Redesigning a minibinder against a Geobacteraceae protein

The target was a dinitrogenase iron-molybdenum cofactor biosynthesis domain-containing protein from Geobacteraceae.

Target sequence: MELRVAVASSDGIVVDQHFGRAERFGIYRFTGGNWQHLEDRFSRPACAGQEHDDGPLERTADLISDCRGVAVSRLGSGAIDLLISRRIFPFVLELPVPEALAVLQNSKLLTRFINQ

Starting binder sequence: NGLESLTPKKRKVVKPILRNLDLSMDKVEAGKVKNPDDRGFMLLSIMINLEIIQNRGFYEKKVIERVKRTVEEHQ

Here is the predicted structure of the unmutated complex.
């Protein structure tokens, strides 16, 4: 069973992006006791005339729909509700990416994921 | 030790995490995470964020006790 986590990082070095404003997500999978960087995914807001569009949060959640967790520097109540509804679980971890992944690895995240 | 006991630099890091803790506990306490496995992941996120702010010197008893109660009552 494969665990994937997205990290919201502008430069791939530090988890530094708000969920609602994140332009880049690094995708990592946990396999063989280690995190493997799979790819980076890029998020762009809808252009021109999107004053009433809820789409940026939903598009972002869609972008990482294969992940069970997302590490961000901050997120709002609406983003939390959306992520819960998509079964994606947010972690506020404004840390260097290796440290953020180590925190998740050393937690009981894997035990809960495996026992599902 | 609350927010006021932290240096300005540490307070800047702790405040957004503390806000996320409060919001996440509010969602769990309101019954918005009905699936037990999903609720377990939310509680894990809450516990991780508490650990992070404690590592930065935040030890407000009221927050620690709320987290413990939320975990005990909703796991």
């Amino acid at each position: 069973m494969e665990l994937r986590v997205a990290v919201a990082s502008s430069d791939g070095i530090v988890v530094d992006q708000h969920f609602g404003r994140a332009e880049r997500f690094g995708i990592y999978r946990f396999t063989g006791g280690n995190w493997q960087h799979l790819e980076d995914r890029f998020s762009r807001p809808a252009c021109a005339g999107q004053e009433h569009d809820d789409g940026p949060l939903e598009r972002t959640a869609d972008l990482i729909s294969d992940c069970r967790g997302v590490a961000v520097s901050r997120l709002g109540s609406g983003a939390i509700d959306l992520l819960i509804s998509r079964r994606i679980f947010p972690f506020v971890l404004e840390l260097p990416v290796p440290e953020a992944l180590a925190v998740l690895q050393n937690s009981k995240l894997l035990t809960r994921f495996i026992n599902q | 030790n609350g927010l006021e006991s932290l240096t300005p630099k540490k307070r800047k890091v702790v405040k957004p995490i503390l806000r996320n803790l409060d919001l996440s506990m509010d969602k769990v306490e309101a019954g918005k995470v009905k699936n037990p496995d999903d609720r377990g992941f939310m509680l894990l996120s809450i516990m991780i964020n508490l650990e992070i702010i404690q590592n930065r010197g935040f030890y407000e008893k009221k927050v620690i006790e709320r987290v413990k109660r939320t975990v005990e009552e909703h796991q």

Every structure and binding outcome described here was predicted by computer, not measured.

Candidate 1. The starting binder received two changes, K to Y at position 32 and N to V at position 49. In the prediction, this variant looked like a far worse binder. K32, in a loop, had only grazed the target's D81 and I84. N49, in the second helix, had hydrogen-bonded to the backbone of target V92, which valine's side chain cannot do. The variant could not be placed reliably, leaving the cause uncertain.

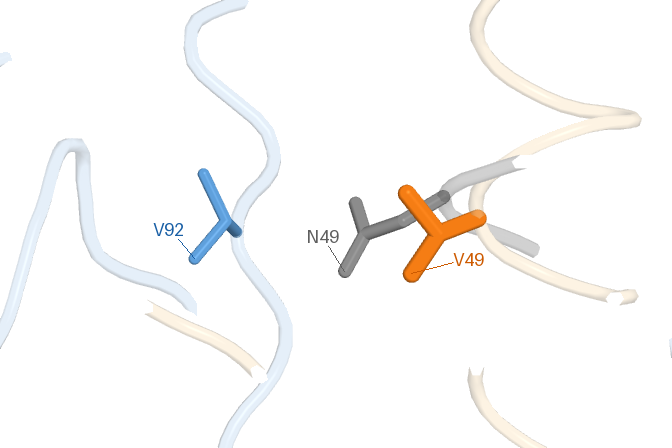
N to V at position 49 near target V92, overlaid on the earlier pose, with the old side chain gray, the new one orange and the target's residues blue. Only one of the repeated predictions is pictured each time, with dashes for its possible hydrogen bonds; only those that persist from model to model count as bonds in the text.

Candidate 2. The variant with I to L at position 48 and N to R at position 49 showed greatly reduced predicted binding. In the second helix, I48 had rested against the target's F91 and S107. Leucine branches differently and arginine is much longer than asparagine, so either might have fitted poorly, but no trustworthy pose emerged.

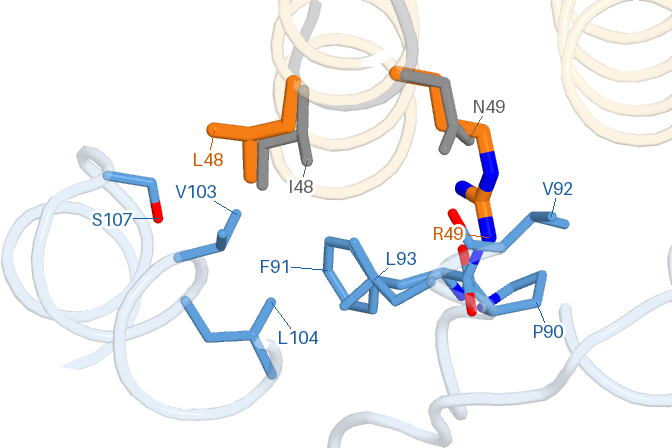
I to L at position 48 and N to R at position 49, overlaid on the earlier pose near target F91, V92 and S107.

Candidate 3. With D to T at position 38 and N to L at position 49, the binder was expected to bind far worse. D38, in the second helix, had formed salt bridges with the target's R68 and R87, which neutral threonine cannot do. Again the placement was uncertain, and the starting design remained the running best.

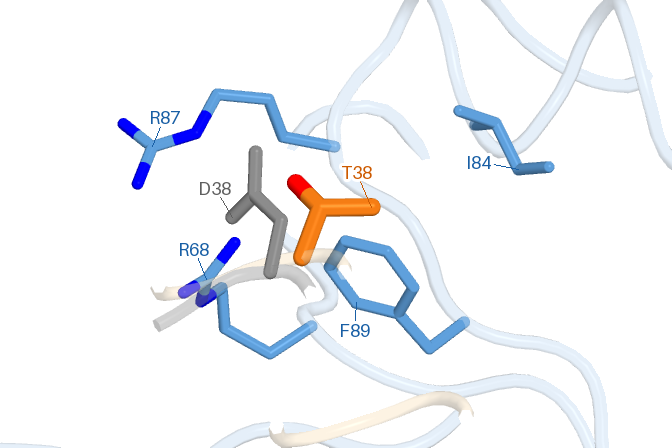
D to T at position 38, overlaid on the earlier pose near target R68, R87 and F89.

Candidate 4. When K to R at position 27 and N to G at position 49 were applied, predicted binding went up. In the first helix, R27 kept lysine's salt bridge to target D81 and its packing on I80 and I84, but lost the hydrogen bond to S77. G49 made no lasting contact, so the bond to target V92 was dispensable here. The binder's L44 and I48 newly reached the target's F91 and V103, respectively. Perhaps glycine let the helix settle where larger residues could not, although neither change was tested alone. This became the running best.

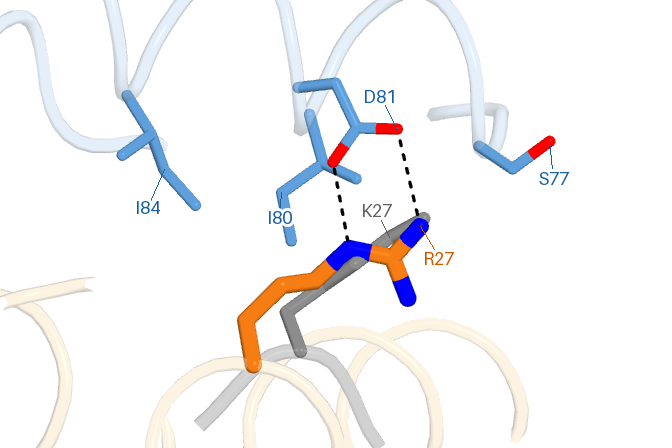
K to R at position 27, with target S77, I80, D81 and I84.

Candidate 5. In the variant with P to G at position 16 and R to K at position 27, modelled recognition of the target was far poorer. G16, in the first helix, lost proline's contact with target R74. K27 kept the D81 salt bridge and regained the S77 hydrogen bond, but no longer touched I84. Elsewhere, the binder's D38 lost its bridge to target R68, and its R19 approached the similarly charged R74. Blame could not be assigned to either change.

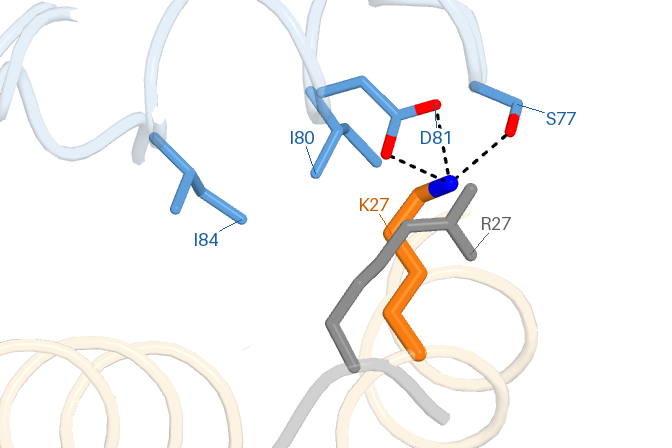
R to K at position 27, with target S77, I80, D81 and I84.

Candidate 6. The variant with T to S at position 7 and R to K at position 27 looked, in the model, like a worse binder than the running best. Loop position 7 had no stable target contact with either residue. K27 held the target's D81 and I84 but lost I80. Lysine had now featured in two setbacks, suggesting that arginine's broader charged group suited this site better.

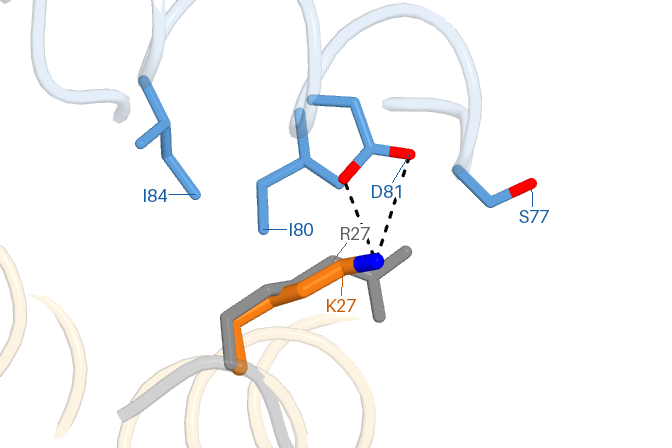
R to K at position 27, beside target I80, D81 and I84.

Candidate 7. The variant with P to G at position 16 and N to L at position 20 showed improved predicted binding. In the first helix, N20 had touched target V92, whereas L20 packed against I80, P90 and V92, a nonpolar patch that plausibly suited leucine. G16 only brushed V92. The pose shifted: the binder's K12 paired with target E94 and its V13 met L95, while R27 left I80 and I84 and R19 came near R74. Glycine at 16 was evidently not always harmful. Both changes joined the running best.

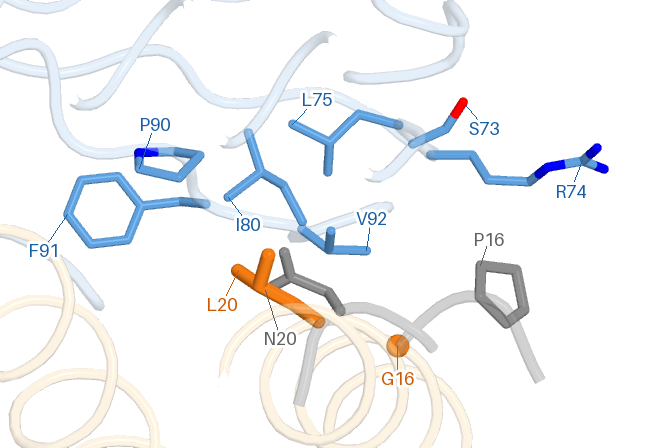
N to L at position 20 and P to G at position 16, with target R74, I80, P90 and V92.

Candidate 8. With D to N at position 38 and M to E at position 47, the binder was predicted to bind about equally well. N38 still touched target S85 and replaced the salt bridge to R87 with a hydrogen bond, so the charge seemed optional. Position 47, in the second helix, only skimmed target L109 with either residue. Neither change was kept.

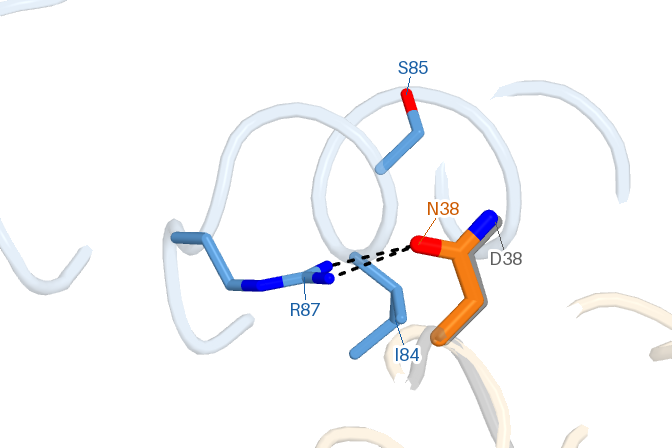
D to N at position 38, with target I84, S85 and R87.

Candidate 9. When I to V at position 17 and E to K at position 51 were applied, computed binding went down sharply. Position 17, in the first helix, stayed in marginal contact with the target's V92 and L93. E51, in the second helix, had hydrogen-bonded to target S107 and the backbone of K108 and L109. K51 lost all of this, and the pose moved. A carboxylate can accept bonds from backbone NH groups and lysine cannot, making this change the likelier cause.

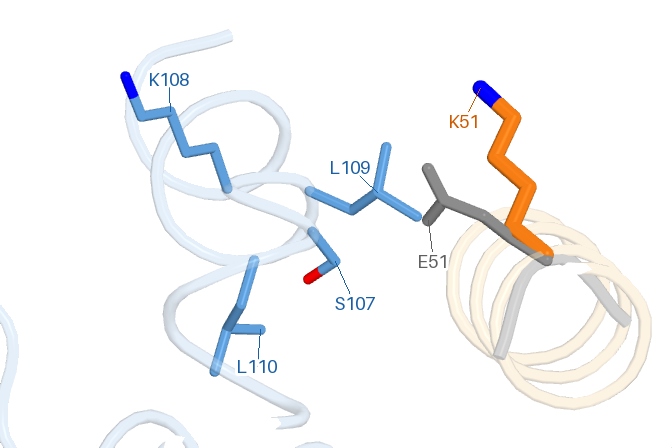
E to K at position 51, with target S107, K108, L109 and L110.

Candidate 10. In the variant with V to L at position 13 and I to A at position 53, predicted recognition was poorer. L13, in the first helix, kept target L95 and added L93, while the binder's F41 lost target F113. Neither residue at 53, in the second helix, engaged the target. Alanine may have weakened the binder's own packing, but the contacts gave no clear explanation.

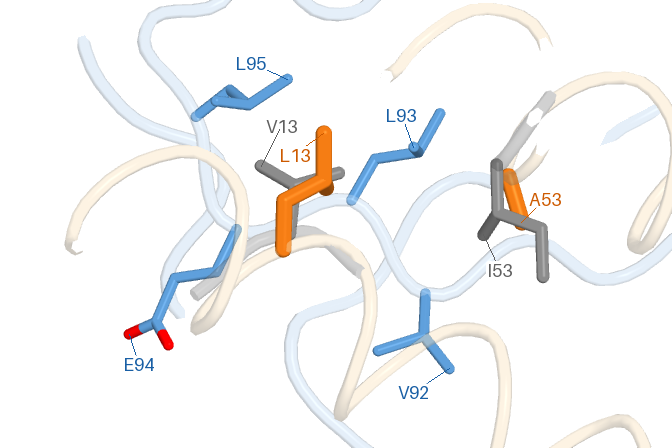
V to L at position 13 and I to A at position 53, with target L93 and L95.

Candidate 11. The variant with D to E at both positions 37 and 38 was modelled as neither a better nor a worse binder than the running best. In the second helix, the longer E37 formed a salt bridge with target R87, which D37 had hardly reached, while E38 gave up its own. The bridge had simply changed hands. The binder's I48 and I52 also lost target F91, and the changes were dropped.

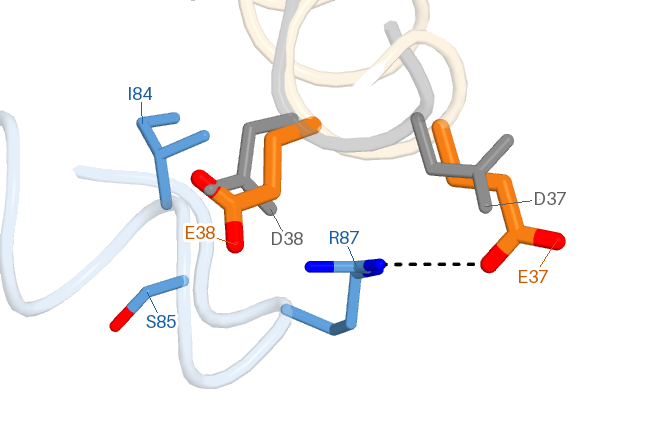
D to E at positions 37 and 38, with target I84, S85 and R87.

Candidate 12. The variant with K to Y at position 9 and D to E at position 37 showed essentially unchanged predicted binding. K9, in the first helix, had no regular partner, whereas Y9 lay against the target's L95 and E99 and hydrogen-bonded to the latter. E37 again paired with R87. The extra contacts brought no evident benefit, and the running best stood.

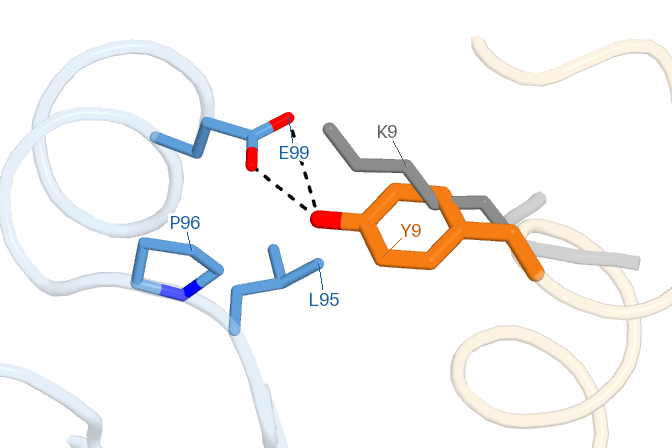
K to Y at position 9, with target L95, P96 and E99.

Candidate 13. With V to I at position 13 and F to L at position 41, the binder was expected to bind about as well as before. I13 touched target L95 just as valine had. F41, in the second helix, had spanned the target's I84, R87, I88, F89 and F113, and the smaller L41 kept only R87 and F113. The binder's M42 gained target I80, perhaps compensating, while K12 lost E94. Neither change was retained.

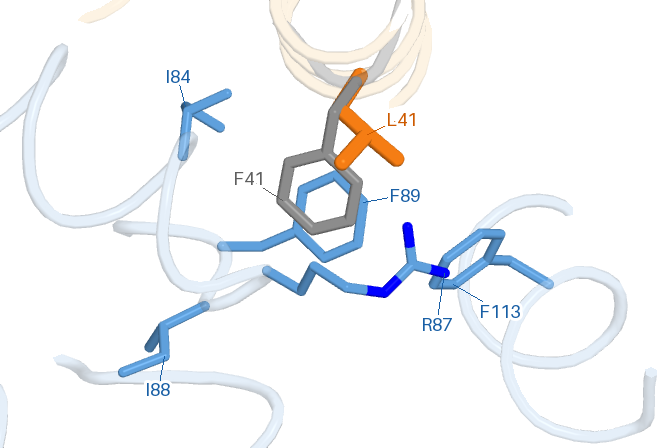
F to L at position 41, with target I84, R87, I88, F89 and F113.

Candidate 14. When S to R at position 24 and M to Q at position 47 were applied, modelled binding went down. R24, in the first helix, packed on target I80, which serine had scarcely touched, and Q47 remained at the fringe of L109. A charge beside nonpolar I80 may have been costly, but the contacts did not explain the decline.

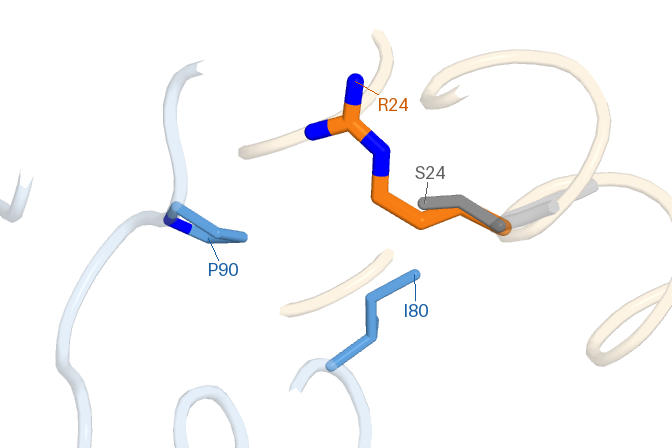
S to R at position 24, with target I80 and P90.

Candidate 15. In the variant with F to L at position 41 and S to T at position 45, predicted recognition was intact. This time L41 kept all of phenylalanine's partners except I88, again suggesting that a ring was unnecessary. In the same helix, T45 touched target P90 where serine had touched F89. The running best stayed in place.

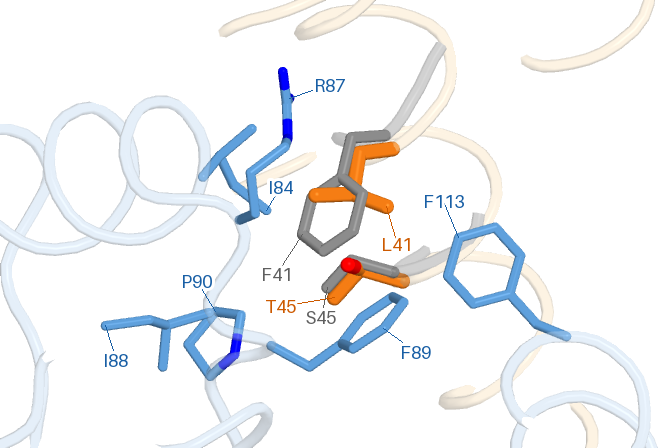
F to L at position 41 and S to T at position 45, with target F89, P90 and F113.

Candidate 16. The variant with I to E at position 17 and L to I at position 44 looked about level with the running best in the prediction. E17 leaned on target L93, which isoleucine had only brushed. In the second helix, I44 kept leucine's contacts with the target's F89 and F113, so either nonpolar shape seemed to serve. Neither change was carried forward.

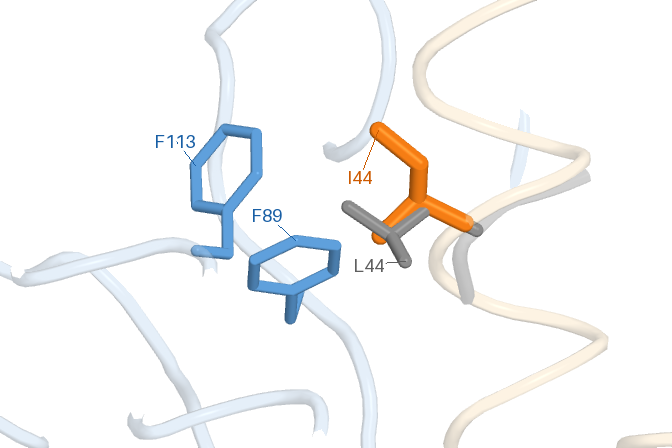
L to I at position 44, with target F89 and F113.

The best design overall was candidate 7, predicted to bind far better than the start, with a confidently modelled interface. It carried P to G at position 16, N to L at position 20, K to R at position 27 and N to G at position 49.

Final binder sequence: NGLESLTPKKRKVVKGILRLLDLSMDRVEAGKVKNPDDRGFMLLSIMIGLEIIQNRGFYEKKVIERVKRTVEEHQ

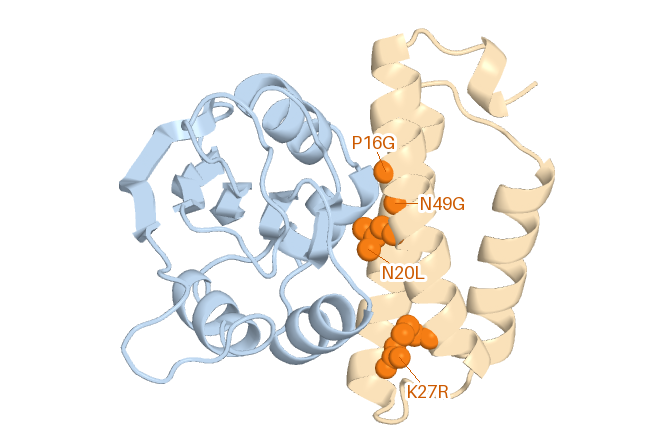
The final complex, with the target pale blue, the binder pale orange and the side chains that differ from the start as orange spheres.

For this target, the predictions favored nonpolar packing from both binder helices. In the first, that meant leucine at 20 against the target's I80, P90 and V92, supported by V13 and L23. In the second, F41, M42, L44, I48 and I52 covered a surface including the target's I84, F89, F91 and F113, with leucine tolerated at 41 and isoleucine at 44.

The favored polar anchors were arginine at 27, paired with target D81, and glutamate at 51, bonded to the target's S107 to L109 stretch. A polar partner for target R87 could sit at 37 or 38. Because changes came in pairs, these preferences remain inferences, but the predictions favored glycine at 49 and argued against valine, leucine or arginine there, and against lysine at 27 or 51. Simply adding contacts, as at 9, 13 and 24, brought no predicted gain.